Tuning a minibinder against a Streptomyces arabinose-binding domain

The target is a Streptomyces protein containing an alpha-L-arabinofuranosidase B arabinose-binding domain, and the sequence used may cover only part of it. Its site is formed largely by loops and mixes exposed hydrophobic side chains with arginines.

Target sequence: MVEMVNLQSFNRQDMYIQSHNFEGELNPFDPNRKSRFVFQVERGNAFDGTETAPTVRFKSVRLDEGNFYLRHRNFRLYLEAWNPPAPVDGFLDDSLYFLRGGKAGNVDAGWVSLQSFNFRDRWIRHRDYHVYVESLGVNPASAKEDATFKMVPTSWFFLEP

Starting binder, a helical minibinder of 89 residues: MIKLPVEKMSGEEIMEAIKSILEIGAKSKEEVAKLYSSGLLKEIAMAGVAHLKKTNDEKDKEIVDEFMDLVNDPIMYKKLMKFLDKYGQ

In silico complex, binder last:
């Protein structure tokens, strides 16, 4: 079974991560642009320096053979295609995130935070409706909440007319 | 619909094809769905993405982004049918 999710913001619960012009943004769900908001979750495990811990990648449902993933580049989140054999820019590590208990909220309610695999002090977070991979010391007043999301199950039926 | 020689088309020709298909889709998603089974939409989308990697043009990004919205409706329907065939027994 393919696990598909929307990525709901903790502190803007009417808003979700989408790709807009191939950049990560935080916006209300748009039913005319559903595929921008739906990600297939690819789960794995990786060594975090102390133990093996759960990881995720977020593959876009857009153009399956395109292999579009959420990845950081210059510490902003982008939707980019993985085109082997030349991922010379660290794509595999840039698209990989540790799935952690939320920096805010209650993990029992499903709130999680997404730590960069290759930049361990940085987290997927929103700021000014853009999505970054930043340390929580950047604009710290709401950083923990900004870095907290829920992976809300969704179905393929929301992509049909 | 005309079969396009996508692998021989310039980036400008690819962008014009995308714009033309977007115009068709604005009037009828059924007509775009007919292109779905030929694989043409997929070829054009991949060529559009390749064009963006070379030019990084903001207008072109927006056009390809809209095209991806249009293309994914029939692709997601096809994925659903494949899923139901596999697990619908």
């Amino acid at each position: 079974m393919v696990e598909m999710v929307n990525l709901q913001s903790f502190n803007r619960q009417d808003m979700y991560i989408q790709s807009h012009n191939f950049e990560g943004e935080l916006n209300p769900f748009d039913p005319n642009r559903k595929s921008r908001f739906v990600f297939q979750v690819e789960r794995g495990n990786a060594f975090d320096g102390t133990e093996t811990a759960p990881t995720v990648r977020f593959k876009s449902v857009r153009l399956d053979e395109g292999n579009f993933y959420l990845r950081h580049r210059n510490f902003r989140l982008y939707l980019e295609a993985w085109n082997p054999p030349a991922p010379v820019d660290g794509f595999l590590d840039d698209s990989l995130y540790f799935l952690r208990g939320g920096k805010a909220g209650n993990v029992d309610a499903g709130w999680v935070s997404l730590q960069s695999f290759n930049f361990r002090d940085r987290w997927i977070r929103h700021r000014d409706y853009h999505v970054y991979v930043e340390s929580l010391g950047v604009n710290p007043a709401s950083a923990k909440e900004d870095a907290t999301f829920k992976m809300v199950p969704t179905s393929w039926f929301f992509l049909e007319p | 619909m005309i079969k396009l020689p996508v692998e021989k088309m310039s980036g400008e020709e690819i962008m014009e094809a995308i714009k033309s298909i977007l115009e068709i889709g604005a009037k009828s998603k059924e007509e775009v769905a007919k292109l779905y089974s030929s694989g043409l939409l997929k070829e054009i989308a991949m060529a559009g993405v390749a064009h963006l990697k070379k030019t990084n043009d903001e207008k072109d990004k927006e056009i390809v982004d809209e095209f991806m919205d249009l293309v994914n409706d029939p692709i997601m329907y096809k994925k659903l049918m494949k899923f139901l065939d596999k697990y619908g027994q």

All structures and binding effects here come from computation, and experiments would be needed to confirm them.

At the start, binder A45, M46, V49 and L52 on helix 3, with V64 and M68 on helix 4, cover target F22, L63 and F68. Binder D65 and D69 face target R36 and R62. Each variant is made from the working design, initially this starting binder, and its mutations are dropped unless they are predicted to improve binding.

Bottom line on K61H with F83L: much poorer predicted binding. Binder K61 only grazes target N21, F22 and E23, and binder F83 has no lasting contact. The variant cannot be placed reliably on the target, and these sparse contacts do not explain why.

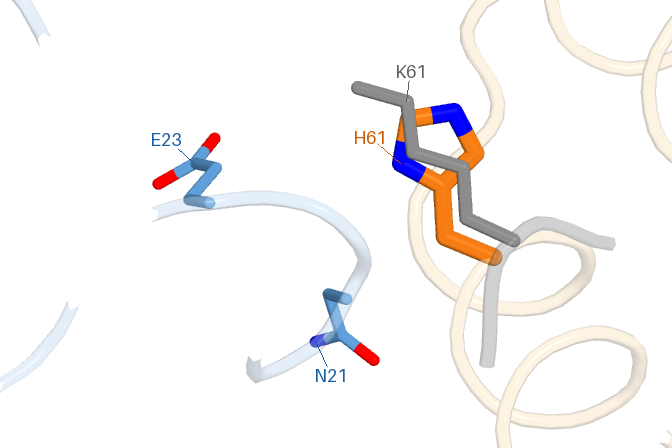
Binder K61H near target N21 and E23, with the old side chain in gray, the new one in orange and target residues in blue. The close-ups each come from a single predicted structure, whose polar contacts are dashed; the text follows the consensus of the predictions, so the two can differ.

Together, K42M, K61A and L80H are expected to lower affinity. Methionine keeps binder position 42 against target L63 and E65 but, being uncharged, loses the salt bridge to E65. Binder A61 just brushes target N21, and position 80 stays clear of the target. No single mutation can be blamed.

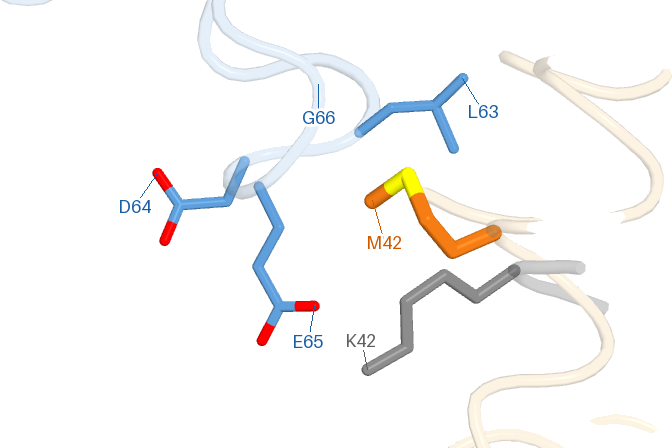
Binder K42M beside target L63, D64, E65 and G66.

The variant with K34E, E43K and N72D is predicted to bind far more avidly than the working design. Binder positions 34 and 43 lie outside the interface. Where binder N72 simply rested against target S35 and R62, aspartate adds a salt bridge to R62 and hydrogen bonds to S35 and the L63 backbone, making it the likeliest contributor. Binder V71 also reaches target L63, while binder K42 loses its salt bridge to target E65. All three mutations enter the working design.

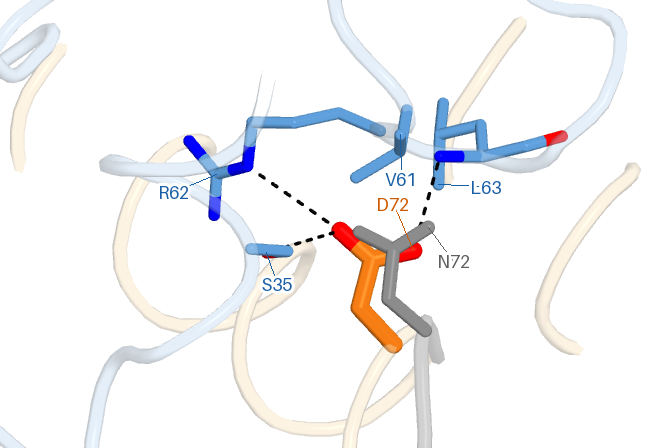
Binder N72D among target S35, V61, R62 and L63.

I24E versus the working design: predicted to be weaker. Neither residue at this helix 1 position engages the target, so contacts offer no explanation. A charge replacing a hydrophobic side chain may disturb the binder's own fold.

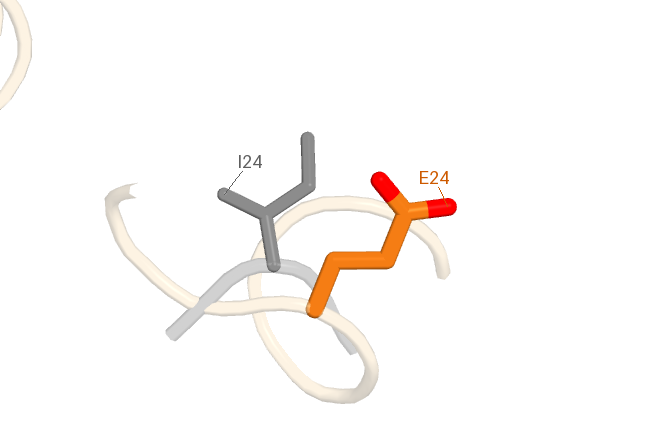
Binder I24E, with no target residue close enough to draw.

Bottom line on D65A: much poorer predicted binding. Binder D65 forms salt bridges with target R36 and R62 and a hydrogen bond to the backbone of target N21. Alanine's methyl group can supply none of these, and no dependable complex emerges, suggesting that this aspartate is an anchor.

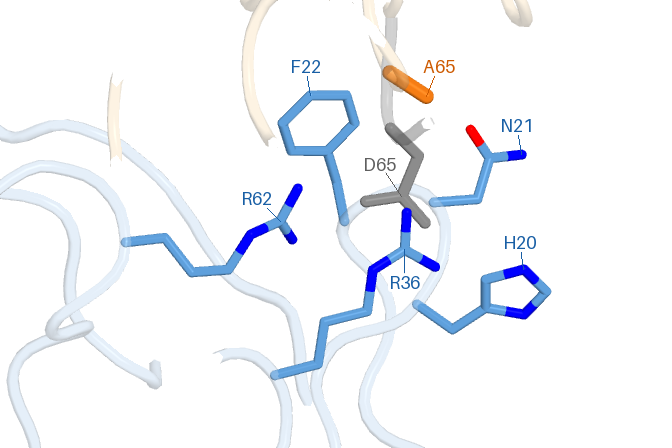
Binder D65A beside target H20, N21, F22, R36 and R62.

D72Q with K78V is expected to lower affinity sharply. The longer, neutral glutamine at binder position 72 still touches target S35 but loses the hydrogen bonds and the salt bridge to target R62. Binder V78 gives up only faint contact with the target's C-terminus. The binder shifts, and its M68 and V71 leave target L63.

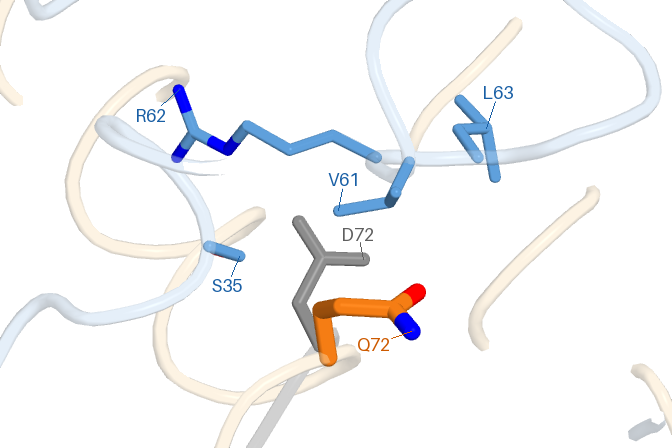
Binder D72Q among target S35, V61, R62 and L63.

The variant with E66F, D69F and K78D is predicted to bind far less avidly. Binder E66 pairs with target R33, and binder D69 with target R33, R36 and R62, while binder K78 is peripheral. No reliable binding arrangement is found, plausibly because phenylalanines cannot balance the arginines' charge.

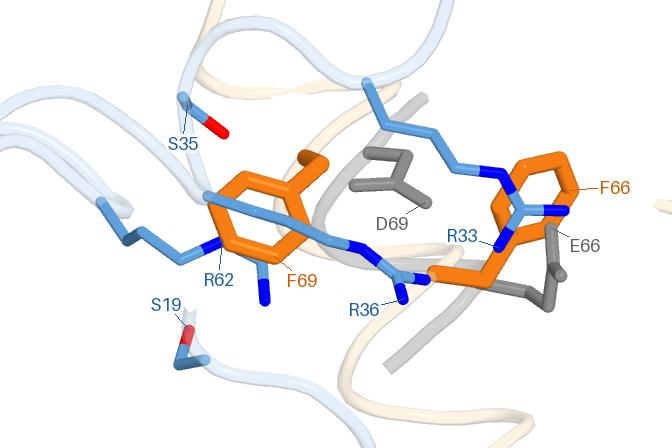
Binder D69F and E66F, laid onto the earlier design's pose, near target S19, R33, S35, R36 and R62.

D69E versus the working design: weaker, by prediction. Glutamate keeps the salt bridges to target R36 and R62 but loses target R33, and the binder moves, taking its M46 off target L63. The charge is unchanged, so side-chain length appears to matter too.

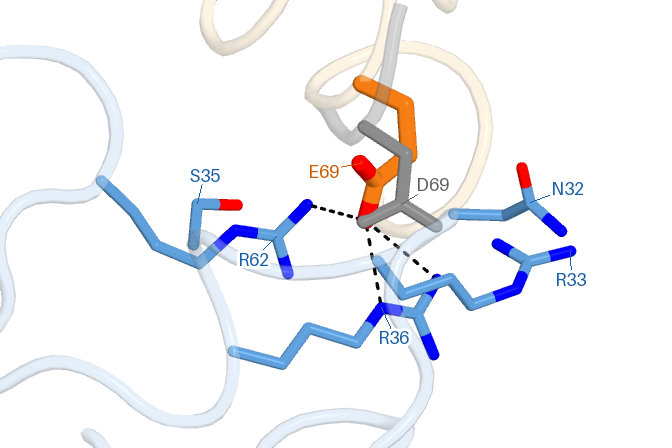
Binder D69E near target N32, R33, S35, R36 and R62.

Bottom line on V49L with D65F: much poorer predicted binding. Leucine enlarges a binder side chain that sits against target F68, and phenylalanine removes the carboxylate serving target R36 and R62. The modelled complex is too uncertain to read. Given D65A, losing the aspartate could account for this, leaving V49L unjudged.

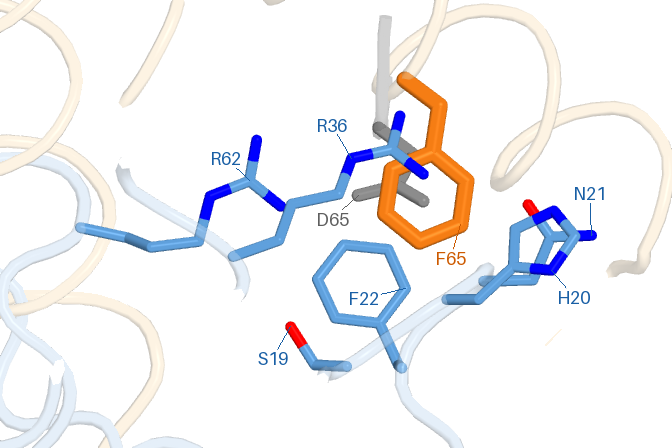
Binder D65F, laid onto the earlier design's pose, near target S19, H20, N21, F22, R36 and R62.

K53R with D72S is expected to lower affinity. Binder position 53 skims target A81 and N83 with either residue. Serine at binder position 72 touches target R62 but retains neither the salt bridge nor the hydrogen bonds. The binder repositions, and its K42 regains the salt bridge to target E65, apparently without making up the loss.

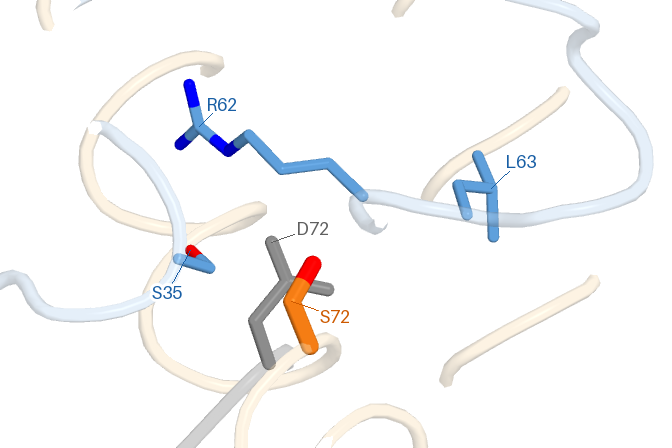
Binder D72S beside target S35, R62 and L63.

The D72N variant is predicted to bind far less avidly. Asparagine has nearly the shape of aspartate and keeps the hydrogen bond to the backbone of target L63, but the bond to target S35 and the salt bridge to target R62 disappear. This lone reversal supports N72D as a major source of the earlier gain and points to its charge.

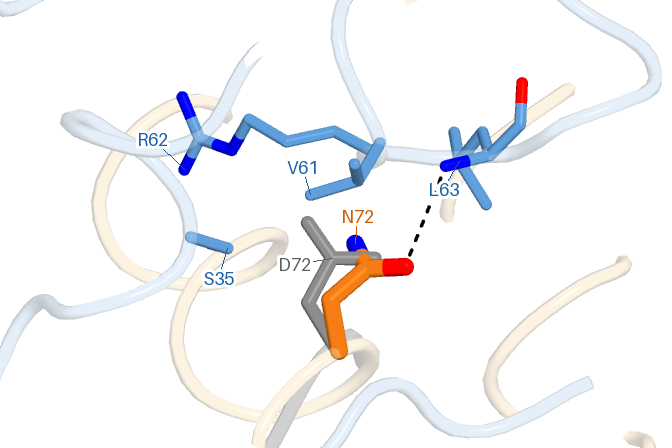
Binder D72N among target S35, V61, R62 and L63.

L35Q versus the working design: predicted to be stronger. This helix 2 position stays away from the target before and after, so the contacts leave the gain unexplained. L35Q joins the working design.

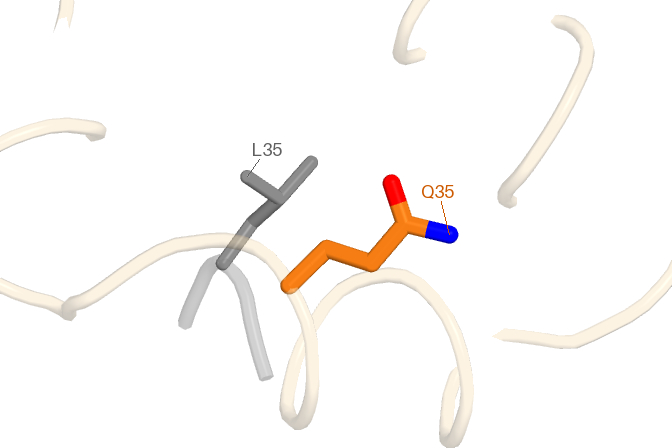
Binder L35Q, with no target residue near enough to show.

Bottom line on K61W with D65Y: much poorer predicted binding. Binder W61 hardly reaches the target. Binder Y65 spreads across target S19 through F22 and both R36 and R62, hydrogen bonding to S19 and R62, but the aspartate's salt bridges are gone. Binder V64 also leaves target F22. Broader contact seems a poor substitute for charge here.

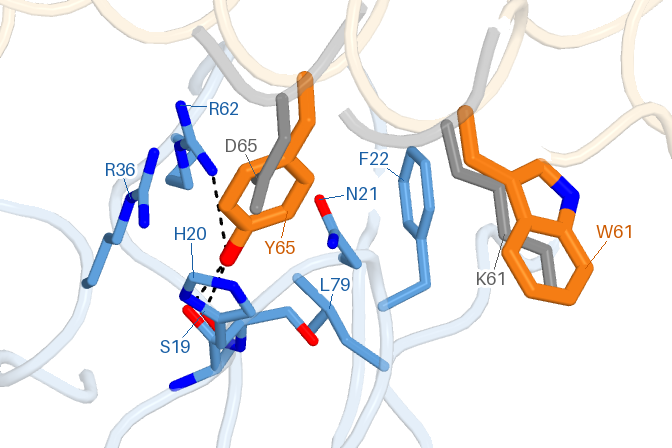
Binder D65Y and K61W near target S19, H20, N21, F22, R36, R62 and L79.

A45N with K78G is expected to lower affinity greatly. Binder N45 still meets target L63, but binder M68 and V71 lose that leucine and binder M46 loses target F68. Position 78 makes no contact here. A larger, polar residue may disrupt the hydrophobic cluster, or glycine may loosen helix 4; this variant cannot separate the two.

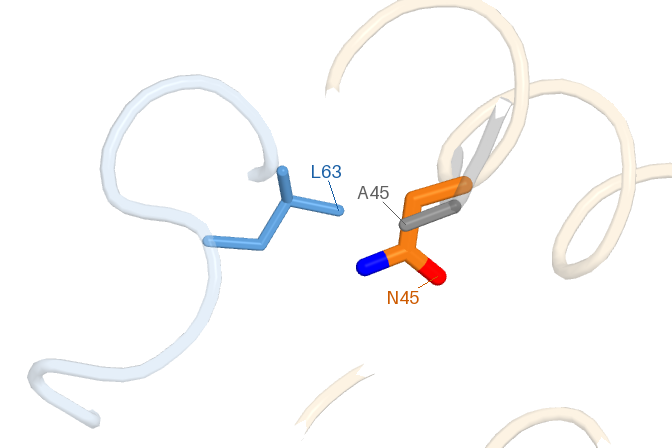
Binder A45N against target L63.

The variant with E62Q and P74V is predicted to bind more avidly. Binder position 62 remains in marginal contact with target N21. Valine loses the proline's contact with target E160, but binder I75 now meets target D64 and binder M76 meets target W156. Removing the proline may let this stretch of helix 4 settle differently. Both mutations are carried forward.

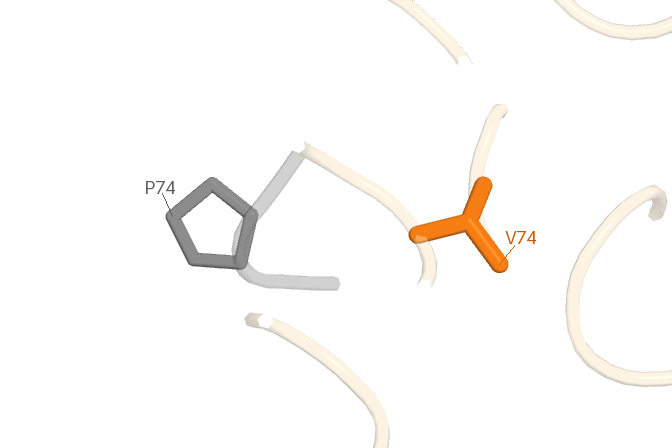
Binder P74V, with the old binder laid onto the new pose and no target residue close enough to draw.

D69Y with I75Y versus the working design: predicted to be much weaker. Binder Y69 rests against target R33 but forms none of the aspartate's salt bridges. Binder Y75 keeps target D64 and loses target L63. Either loss could contribute.

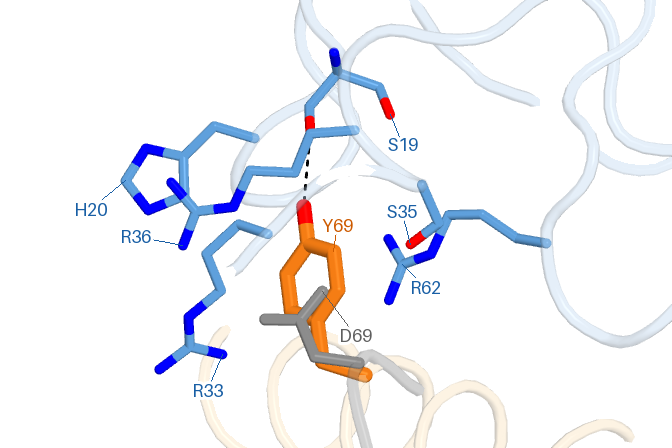
Binder D69Y near target S19, H20, R33, S35, R36 and R62.

Bottom line on Q62E: predicted binding essentially unaffected. Either residue only skirts target N21, and the working design keeps its glutamine. Since undoing E62Q costs little, P74V probably supplied the gain from that pair.

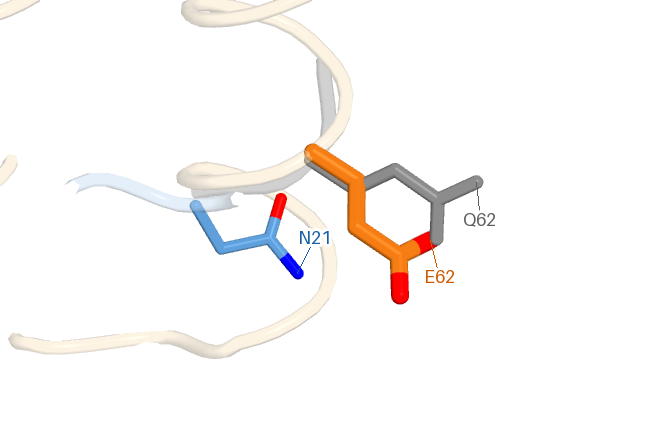
Binder Q62E beside target N21.

K61Y with D69Y is expected to lower affinity markedly. Binder Y61 leans on target F22. Binder Y69 touches target R33, R36 and R62 and hydrogen bonds to the target S19 backbone, but its salt bridges are lost, as is the one between binder D65 and target R36. Again, an aromatic ring appears unable to replace the acid.

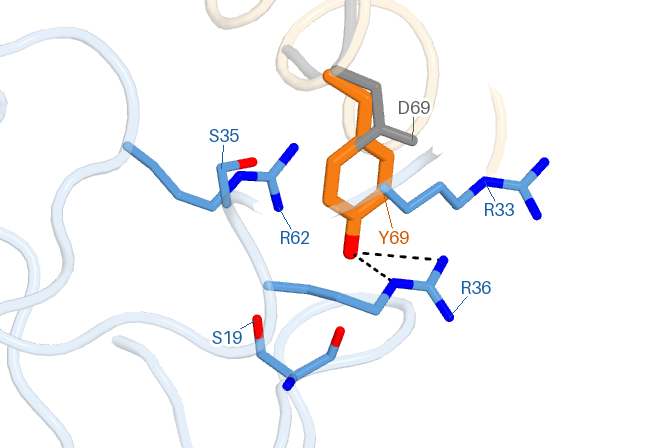
Binder D69Y near target S19, R33, S35, R36 and R62.

The best design overall carries K34E, L35Q, E43K, E62Q, N72D and P74V. It is predicted to bind far better than the starting binder, with a confidently modelled interface.

Final sequence: MIKLPVEKMSGEEIMEAIKSILEIGAKSKEEVAEQYSSGLLKKIAMAGVAHLKKTNDEKDKQIVDEFMDLVDDVIMYKKLMKFLDKYGQ

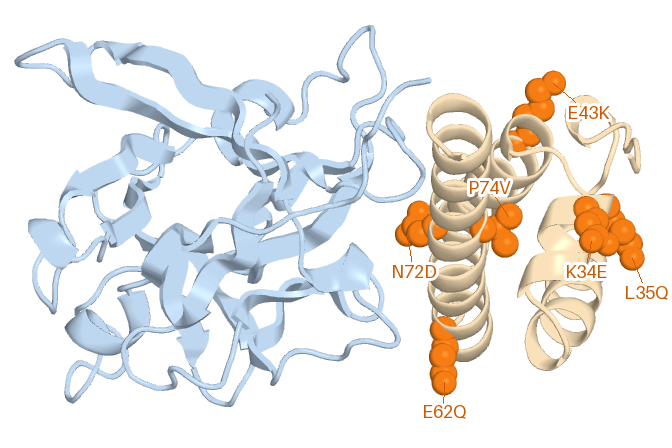
The final complex, with the target in pale blue, the binder in pale orange and side chains that differ from the start as orange spheres.

For this target, the predictions favor aspartates at binder positions 65, 69 and 72, along one face of helix 4. All three pair with target R62, while binder D65 and D69 also engage target R36, and D69 reaches target R33. Every variant that replaces one is predicted to bind less well, so avoid neutral or aromatic residues at these positions, and even the longer glutamate at 69.

Beside the acids, the modelled interface relies on hydrophobic binder residues A45, M46, V49, L52, V64, M68, V71 and I75 to cover target F22, L63 and F68. Binder M76, L80 and F83 extend it to target W156, F157 and L159, and binder K42 and K79 pair with target D64, though none of these is tested alone. Away from direct contact, the predictions favor valine over proline at binder position 74, glutamine over leucine at 35, and isoleucine over glutamate at 24.